Biochemist: The target is a LytTR family transcriptional regulator from Eubacteriales, possibly just one domain of it: MRVNIIENSDTKEIFAEIHCTEVTAEVRRLESYIANFDGRIKGECDREVCYVEIKDILYFESVDNKTFIYTEDKVLTAELRLYEIEKKLSERDFFRCSKSVVVNIGKIVKLKPEISRNIIATLDNGESVVISRRYVPELKRIIGAED

The starting design is an 84-residue minibinder: QLEREVLVAKARRLHNGKRLGHLNRFAARILQEALGLTPEQIARAQVYRRDGRLFVEVDGRTFVIDLADLADPNRPIEFRPYRR

Structure prediction before any mutation:
């Protein structure tokens, strides 16, 4: 893959074009990664509003009626429920992988199937999330591992 | 701060006698710091709720804290040795 940077003083905002022979699942993932680069989600830390860049989010977790946002080095809360996050990020390479978790697929570096038919996803910071077996067929479709 | 709230939220969802499942690094850090344990020790520890208290069992030792104390942000996180 070749990447060119074109500097033009008249450009008002960063934009990107993907030139490809065919729009594959890999091309769609690249599109999502670029789109997530400059997007932000409103979070809360210590009762203050904190905006977190979508590209830095590892996953969201719903626990005890709270929604947590996990990044590499901090945790925040969100005022959104997981279904709202799922809709808001539907085109941004996030995937609901269980009743309680929405994971950034772009952060997954390894998938390990279990006997239970769950999948353990290892993230690029070394943490793991469980992809519950109910959600596995959709994951396989997204990453192109579908039979 | 929020790391403590993660641990509290997870502990509150447990039924009596049930073990806490997989801990992420933020919740685990609270336990590591409060107990002076390594990440390896926390990974093999059994963390469970019983009778309004959170228990941590690792390497033949058991520690306990009242959930009310853990949930109170104005109180230090102080586990006690537990003896049967």
């Amino acid at each position: 893959m070749r990447v060119n940077i074109i500097e033009n003083s008249d450009t008002k905002e960063i934009f990107a074009e993907i030139h490809c022979t065919e729009v594959t699942a890999e091309v769609r993932r690249l599109e999502s990664y670029i789109a997530n680069f400059d997007g932000r989600i409103k979070g809360e830390c210590d009762r203050e509003v904190c905006y977190v860049e979508i590209k830095d989010i590892l996953y969201f977790e719903s626990v005890d009626n709270k929604t947590f946002i996990y990044t590499e080095d901090k945790v925040l809360t969100a005022e959104l429920r997981l279904y709202e996050i799922e809709k808001k990020l539907s085109e941004r390479d996030f995937f609901r992988c269980s009743k309680s978790v929405v994971v950034n697929i772009g952060k997954i570096v390894k998938l390990k199937p279990e006997i239970s038919r769950n999948i353990i996803a290892t993230l690029d910071n070394g943490e793991s999330v469980v992809i519950s077996r109910r959600y596995v067929p959709e994951l396989k479709r997204i990453i192109g591992a579908e039979d | 701060q929020l790391e403590r709230e993660v641990l509290v939220a997870k502990a509150r969802r447990l039924h009596n006698g049930k073990r806490l499942g997989h801990l992420n690094r933020f919740a685990a850090r609270i336990l590591q710091e409060a107990l002076g344990l390594t990440p390896e020790q926390i990974a093999r520890a059994q963390v469970y709720r019983r009778d309004g208290r959170l228990f941590v069992e690792v390497d033949g030792r058991t520690f306990v804290i009242d959930l009310a104390d853990l949930a109170d942000p104005n109180r230090p996180i102080e586990f006690r040795p537990y003896r049967r």

Where does it sit?

Structural biologist: On a surface made mostly of strands. Target residues F68, Y70, V75 and L76 offer hydrophobic packing, with charged residues such as E61, K66 and E127 nearby. The binder meets them with its first helix, a loop and the start of its second helix. All structures and binding outcomes here are computed, not measured.

Biochemist: Round 1 makes L23->Y and F26->I in the binder. What happens?

Structural biologist: Predicted binding is weaker, so the starting design remains the baseline. In helix 2, F26 rests against target D73 and K74, while loop residue L23 has no lasting contact. The variant cannot be placed reliably, and either change could be responsible.

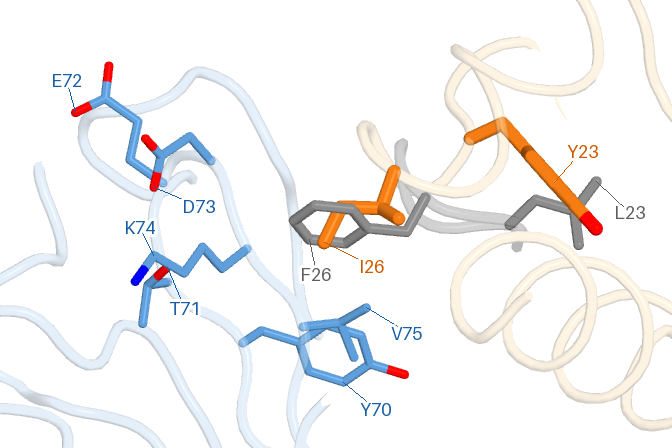
F26->I and L23->Y with target D73, K74 and V75; in close-ups, old side chains are gray, new ones orange and target residues blue. Here and below, any dashes link polar atoms that lie close in one sampled model; some don't hold up in repeat predictions, and the text doesn't count them.

Biochemist: What about R12->Q, N24->D, R25->T and F26->D in round 2?

Structural biologist: Predicted affinity decreases. In the baseline, R12 only grazes target D64, but N24 hydrogen-bonds to target Y59 and R25 forms a salt bridge with target E72. No dependable pose emerges. Removing positive charges and adding negative ones plausibly suits this acidic neighborhood poorly.

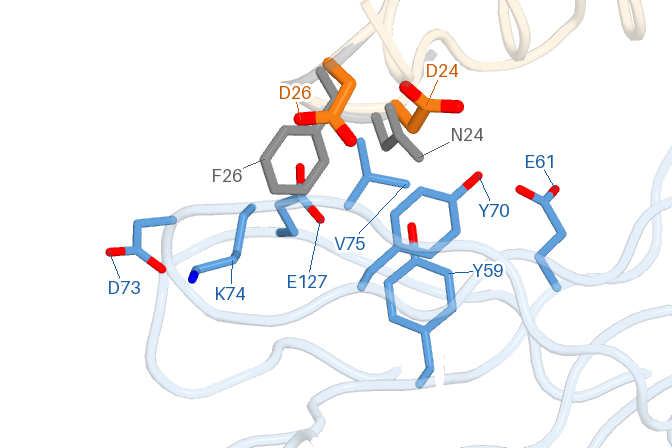
N24->D and F26->D, overlaid on the baseline pose, with target Y59, D73, K74 and E127.

Biochemist: Round 3 tries L2->I, E5->Y, N24->S and R25->K.

Structural biologist: Predicted binding is about the same, and the baseline stays. I2 keeps leucine's contacts with target V75 and L76 and adds F68. Y5 trades a salt bridge with target K66 for a hydrogen bond, and packs against K66 and F68. S24 retains only target Y70, while K25 leaves target E72 for E127. Elsewhere, binder H22 gains a hydrogen bond to the backbone of target S128, but V6 loses target Y70 and A9 loses target V63. The gains and losses appear to cancel.

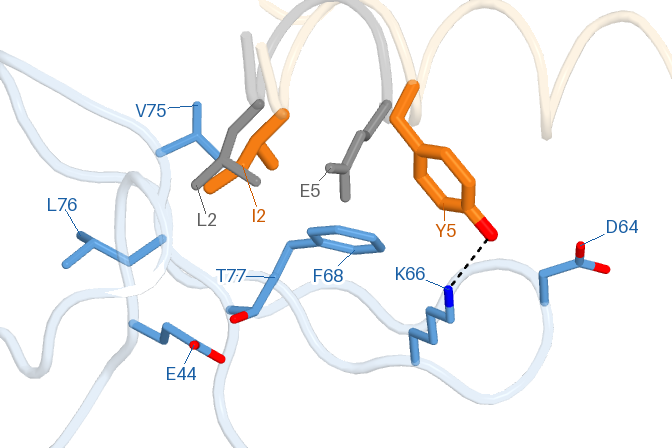
L2->I and E5->Y with target K66, F68, V75 and L76.

Biochemist: And N24->G alone in round 4?

Structural biologist: That is predicted to destabilize the complex. This loop asparagine bonds to target Y59 and lies against Y70 and E127. Glycine has no side chain to do either and may loosen the loop, though the variant's placement is uncertain.

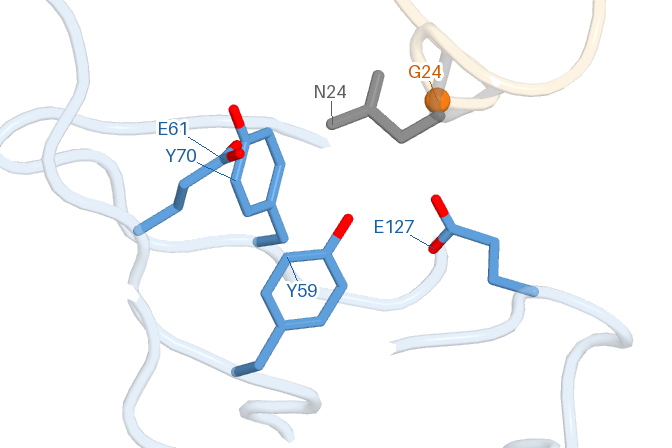
N24->G with target Y59, Y70 and E127.

Biochemist: Round 5 combines Q1->N, L2->T, E3->D and F26->L.

Structural biologist: The set is expected to hurt. Q1 hardly reaches the target, but L2 and E3 both lean on target V75. Shorter, polar replacements may cover that hydrophobic spot less well. F26 loses its ring too, and without a trustworthy pose I cannot separate these effects.

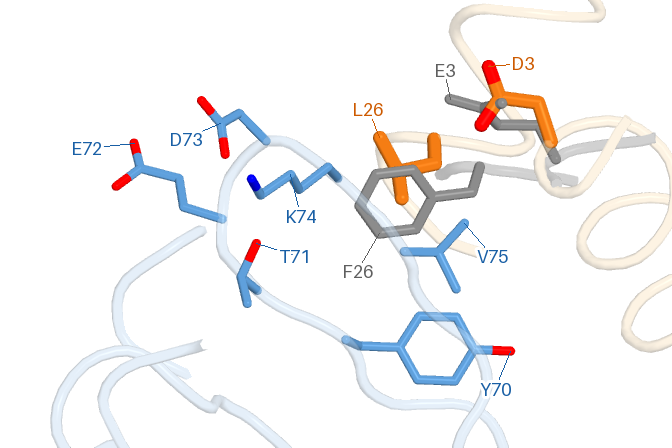
F26->L and E3->D with target D73, K74 and V75.

Biochemist: What does F26->I do by itself in round 6?

Structural biologist: It is predicted to weaken binding. The model finds no convincing arrangement. In this sequence, a smaller, branched side chain apparently cannot replace the ring lying against target D73 and K74, which could also account for round 1.

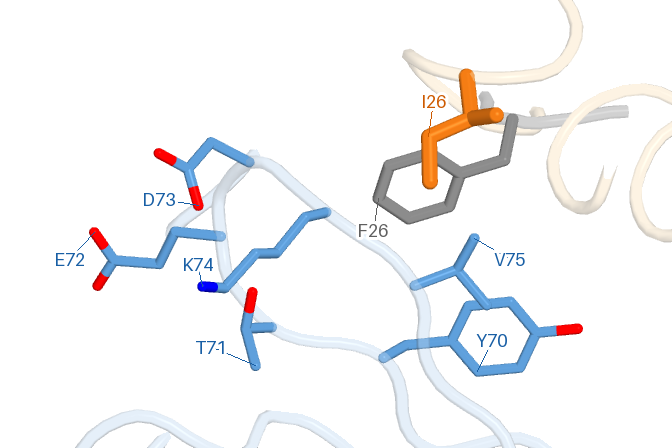
F26->I with target residues Y70 through V75.

Biochemist: Round 7 brings N24->W and R25->Q.

Structural biologist: Predicted affinity decreases, with no clear binding mode. Tryptophan may be too bulky for asparagine's place beside target Y59 and Y70, and neutral glutamine cannot keep the salt bridge to target E72.

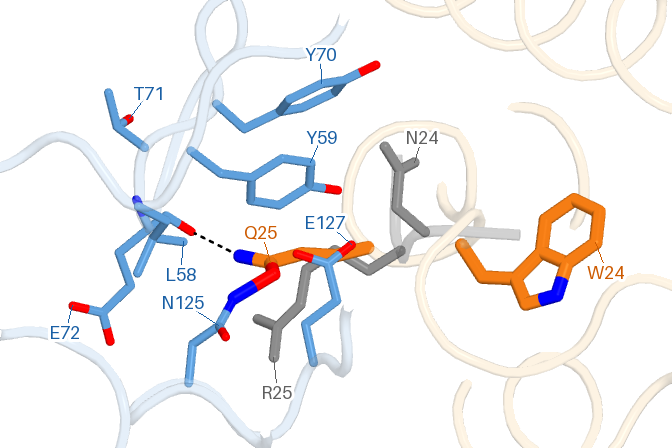
R25->Q and N24->W with target Y59, Y70, E72 and E127.

Biochemist: How do V6->A, A9->L, R25->Y and F26->Y fare in round 8?

Structural biologist: Predicted binding is weaker. V6 nestles against target F68, Y70 and V75, where alanine would probably leave a gap. But the changes also enlarge the side chain facing target V63, remove R25's charge and add a hydroxyl at binder position 26. The pose is too uncertain to assign blame.

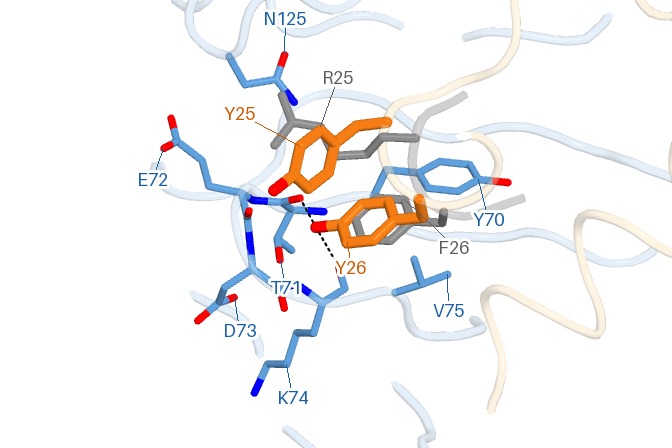
F26->Y and R25->Y with target E72, D73, K74 and N125.

Biochemist: Round 9 has K10->N, N24->H, R25->T and F26->L.

Structural biologist: Together they are predicted to destabilize the complex. K10 and R25 pair with target E61 and E72, respectively, and neither replacement is charged. Losing those salt bridges is a reasonable explanation, although the new contacts are unresolved.

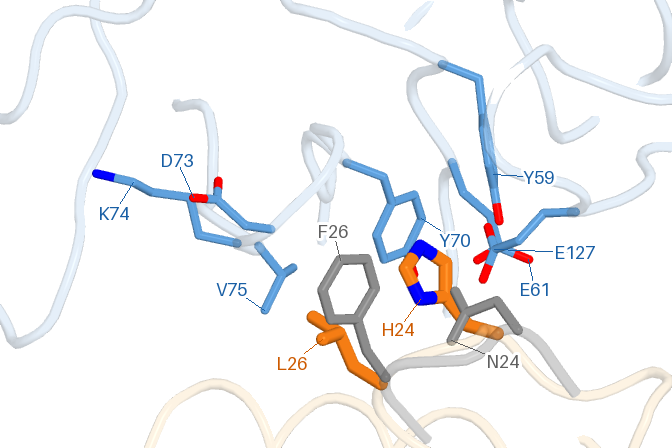
N24->H and F26->L, overlaid on the baseline pose, with target Y59, Y70, D73 and K74.

Biochemist: Round 10 has Q1->N, A9->H, F26->I and A43->R.

Structural biologist: Predicted binding is much stronger, and this becomes the baseline. In helix 1, H9 keeps alanine's contact with target V63 and also packs against and hydrogen-bonds to E61, a natural partner for a histidine ring donor. I26 touches target D73 and K74, as phenylalanine does, and adds V75. Neither N1 nor R43, in helix 3, holds a steady contact. Unchanged binder K18 gains a hydrogen bond to target S128.

H9 is a tempting explanation, but no variant isolates it. Since F26->I alone is expected to hurt, its effect either depends on the accompanying changes or is outweighed by them.

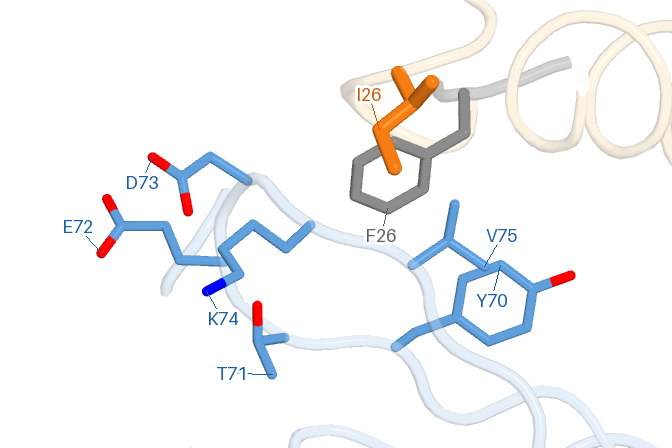
F26->I with target D73, K74 and V75.

Biochemist: From that baseline, round 11 makes H9->M and L23->H.

Structural biologist: Predicted affinity decreases sharply, and the binder has no well-defined placement. Methionine cannot donate histidine's hydrogen bond to target E61. Because L23 only brushes target E127, I suspect position 9, though both changes could contribute.

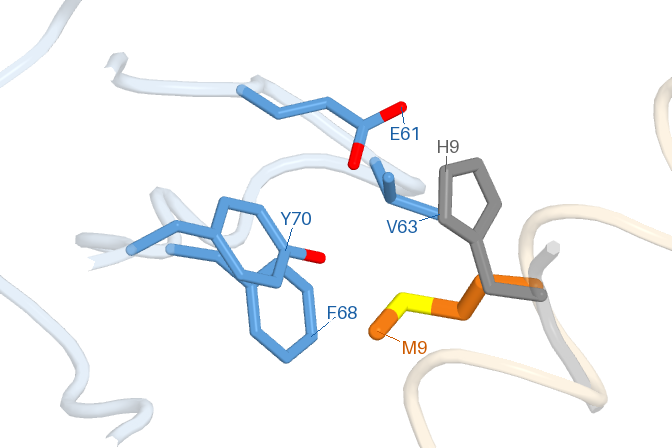
H9->M, overlaid on the baseline pose, with target E61, V63, F68 and Y70.

Biochemist: What about K18->R and N24->H in round 12?

Structural biologist: They are expected to hurt considerably. In the baseline loop, K18 hydrogen-bonds to target S128, while N24 bonds to target E127 and rests on Y70. Both replacements can form hydrogen bonds, so their size or geometry may be the trouble. There is no reliable pose to check that against.

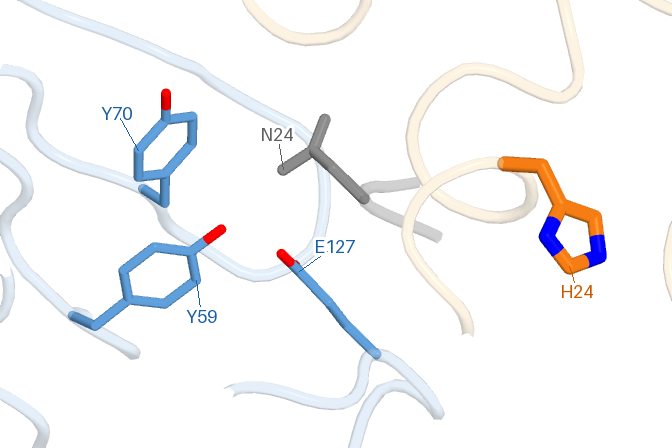
N24->H, overlaid on the baseline pose, with target Y59, Y70 and E127.

Biochemist: Round 13 combines K10->F, H22->L, L23->R and V56->A.

Structural biologist: Predicted binding is far weaker, with no settled arrangement. In this baseline, K10 forms salt bridges with target E61 and E127, hydrogen-bonds to Y59 and lies along Y70. Phenylalanine could offer packing but none of the polar interactions. The other changes may matter too: H22 pairs backbone to backbone with target S128, L23 is its neighbor, and V56, in binder strand 2, might support the fold.

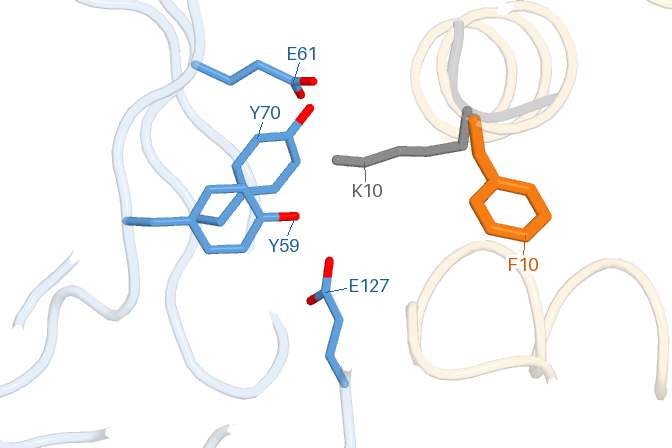
K10->F, overlaid on the baseline pose, with target Y59, E61, Y70 and E127.

Biochemist: And K18->I with L23->Y in round 14?

Structural biologist: Predicted affinity increases, and both changes carry forward. I18 gives up lysine's hydrogen bonding to target S128, and Y23, like leucine, only skims target E127. The gains appear nearby: binder H22 now bonds to the backbone of target G126, and N24 to target Y59. Perhaps the loop settles into a better shape, but neither change can take the credit alone.

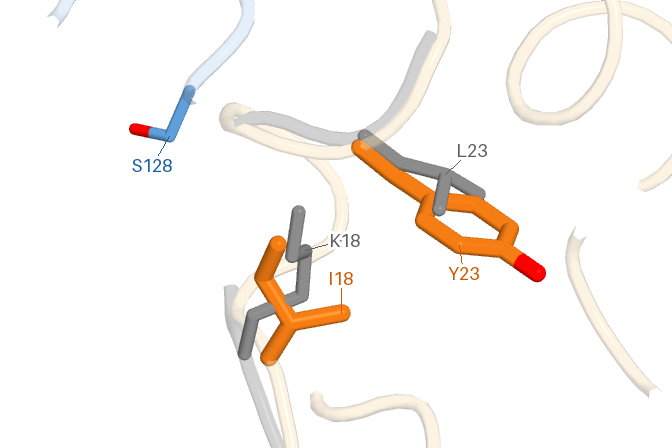
K18->I and L23->Y with target S128.

Biochemist: Round 15 tries H22->L, N24->G, R25->G and I26->R.

Structural biologist: That is predicted to weaken binding greatly. It removes the side chains that bond to target G126, Y59 and E127, along with R25's packing against target N125, and puts a charge where I26 meets target V75. The glycines may also make this stretch floppy. These are inferences, since the variant has no credible pose.

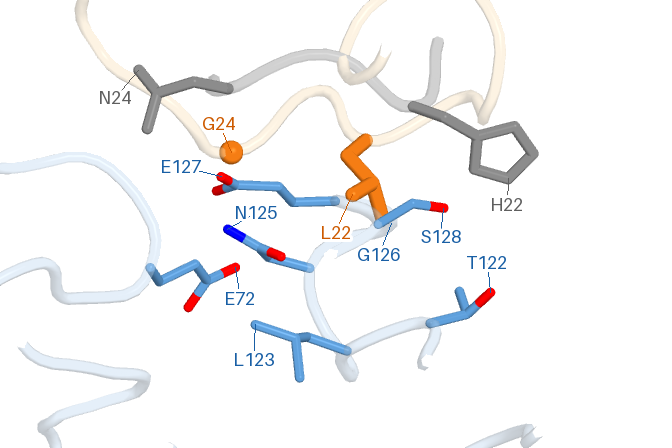
H22->L and N24->G, overlaid on the baseline pose, with target N125, G126, E127 and S128.

Biochemist: What does E78->R do in round 16?

Structural biologist: Predicted affinity is essentially unchanged, so the change is not kept. Neither side chain at this loop position steadily contacts the target, consistent with the charge reversal making little difference.

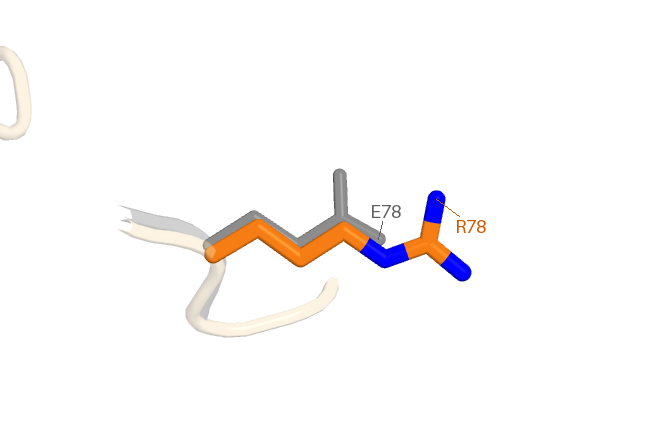
E78->R, with no target residue close enough to draw.

Biochemist: And I65->R in round 17?

Structural biologist: It is predicted to stabilize the complex and joins the baseline. Neither isoleucine nor arginine at this position in binder strand 3 has a lasting target contact, so the contacts do not explain the gain.

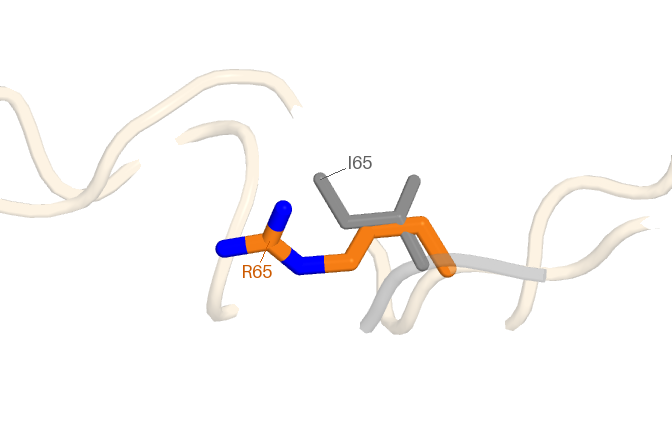
I65->R, with no target residue close enough to draw.

Biochemist: Which design is best overall?

Structural biologist: The one from round 17, with predicted binding much stronger than at the start and a confidently modelled interface. It carries Q1->N, A9->H, K18->I, L23->Y, F26->I, A43->R and I65->R: NLEREVLVHKARRLHNGIRLGHYNRIAARILQEALGLTPEQIRRAQVYRRDGRLFVEVDGRTFVRDLADLADPNRPIEFRPYRR

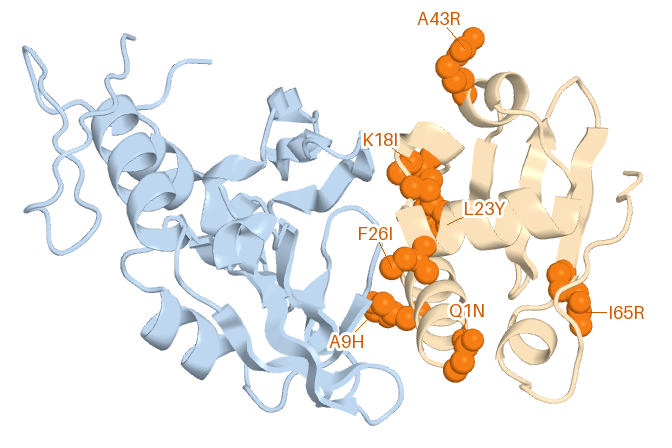
The whole final complex, with the target pale blue, the binder pale orange and side chains that differ from the start as orange spheres.

Biochemist: So what does this target want from a binder?

Structural biologist: The predictions favor a first helix with aliphatic side chains at positions 2 and 6, covering the target patch around F68 and V75. Farther along, they favor hydrogen-bond donors and positive charges around target E61. H9 bonds to it, K10 bridges it and target E127, and R13, never varied, pairs with it while bonding to target S100. E5 pairs with target K66, though tyrosine there is tolerated in one combination.

In the loop, they favor H22 and N24, whose hydrogen bonds reach target Y59 and the stretch from G126 to S128. In helix 2, R25 packs against target N125 and hydrophobic I26 against target D73, K74 and V75, although phenylalanine is preferred to isoleucine in the starting sequence.

They disfavor glycine at binder position 24. With less certainty, because the changes come in groups, they also disfavor bulky rings there, smaller side chains at 2 and 6, and loss of the donor at 9 or the charge at 10. Positions without steady target contacts, such as 65, can still shift predicted affinity, so each change needs judging in the sequence that carries it.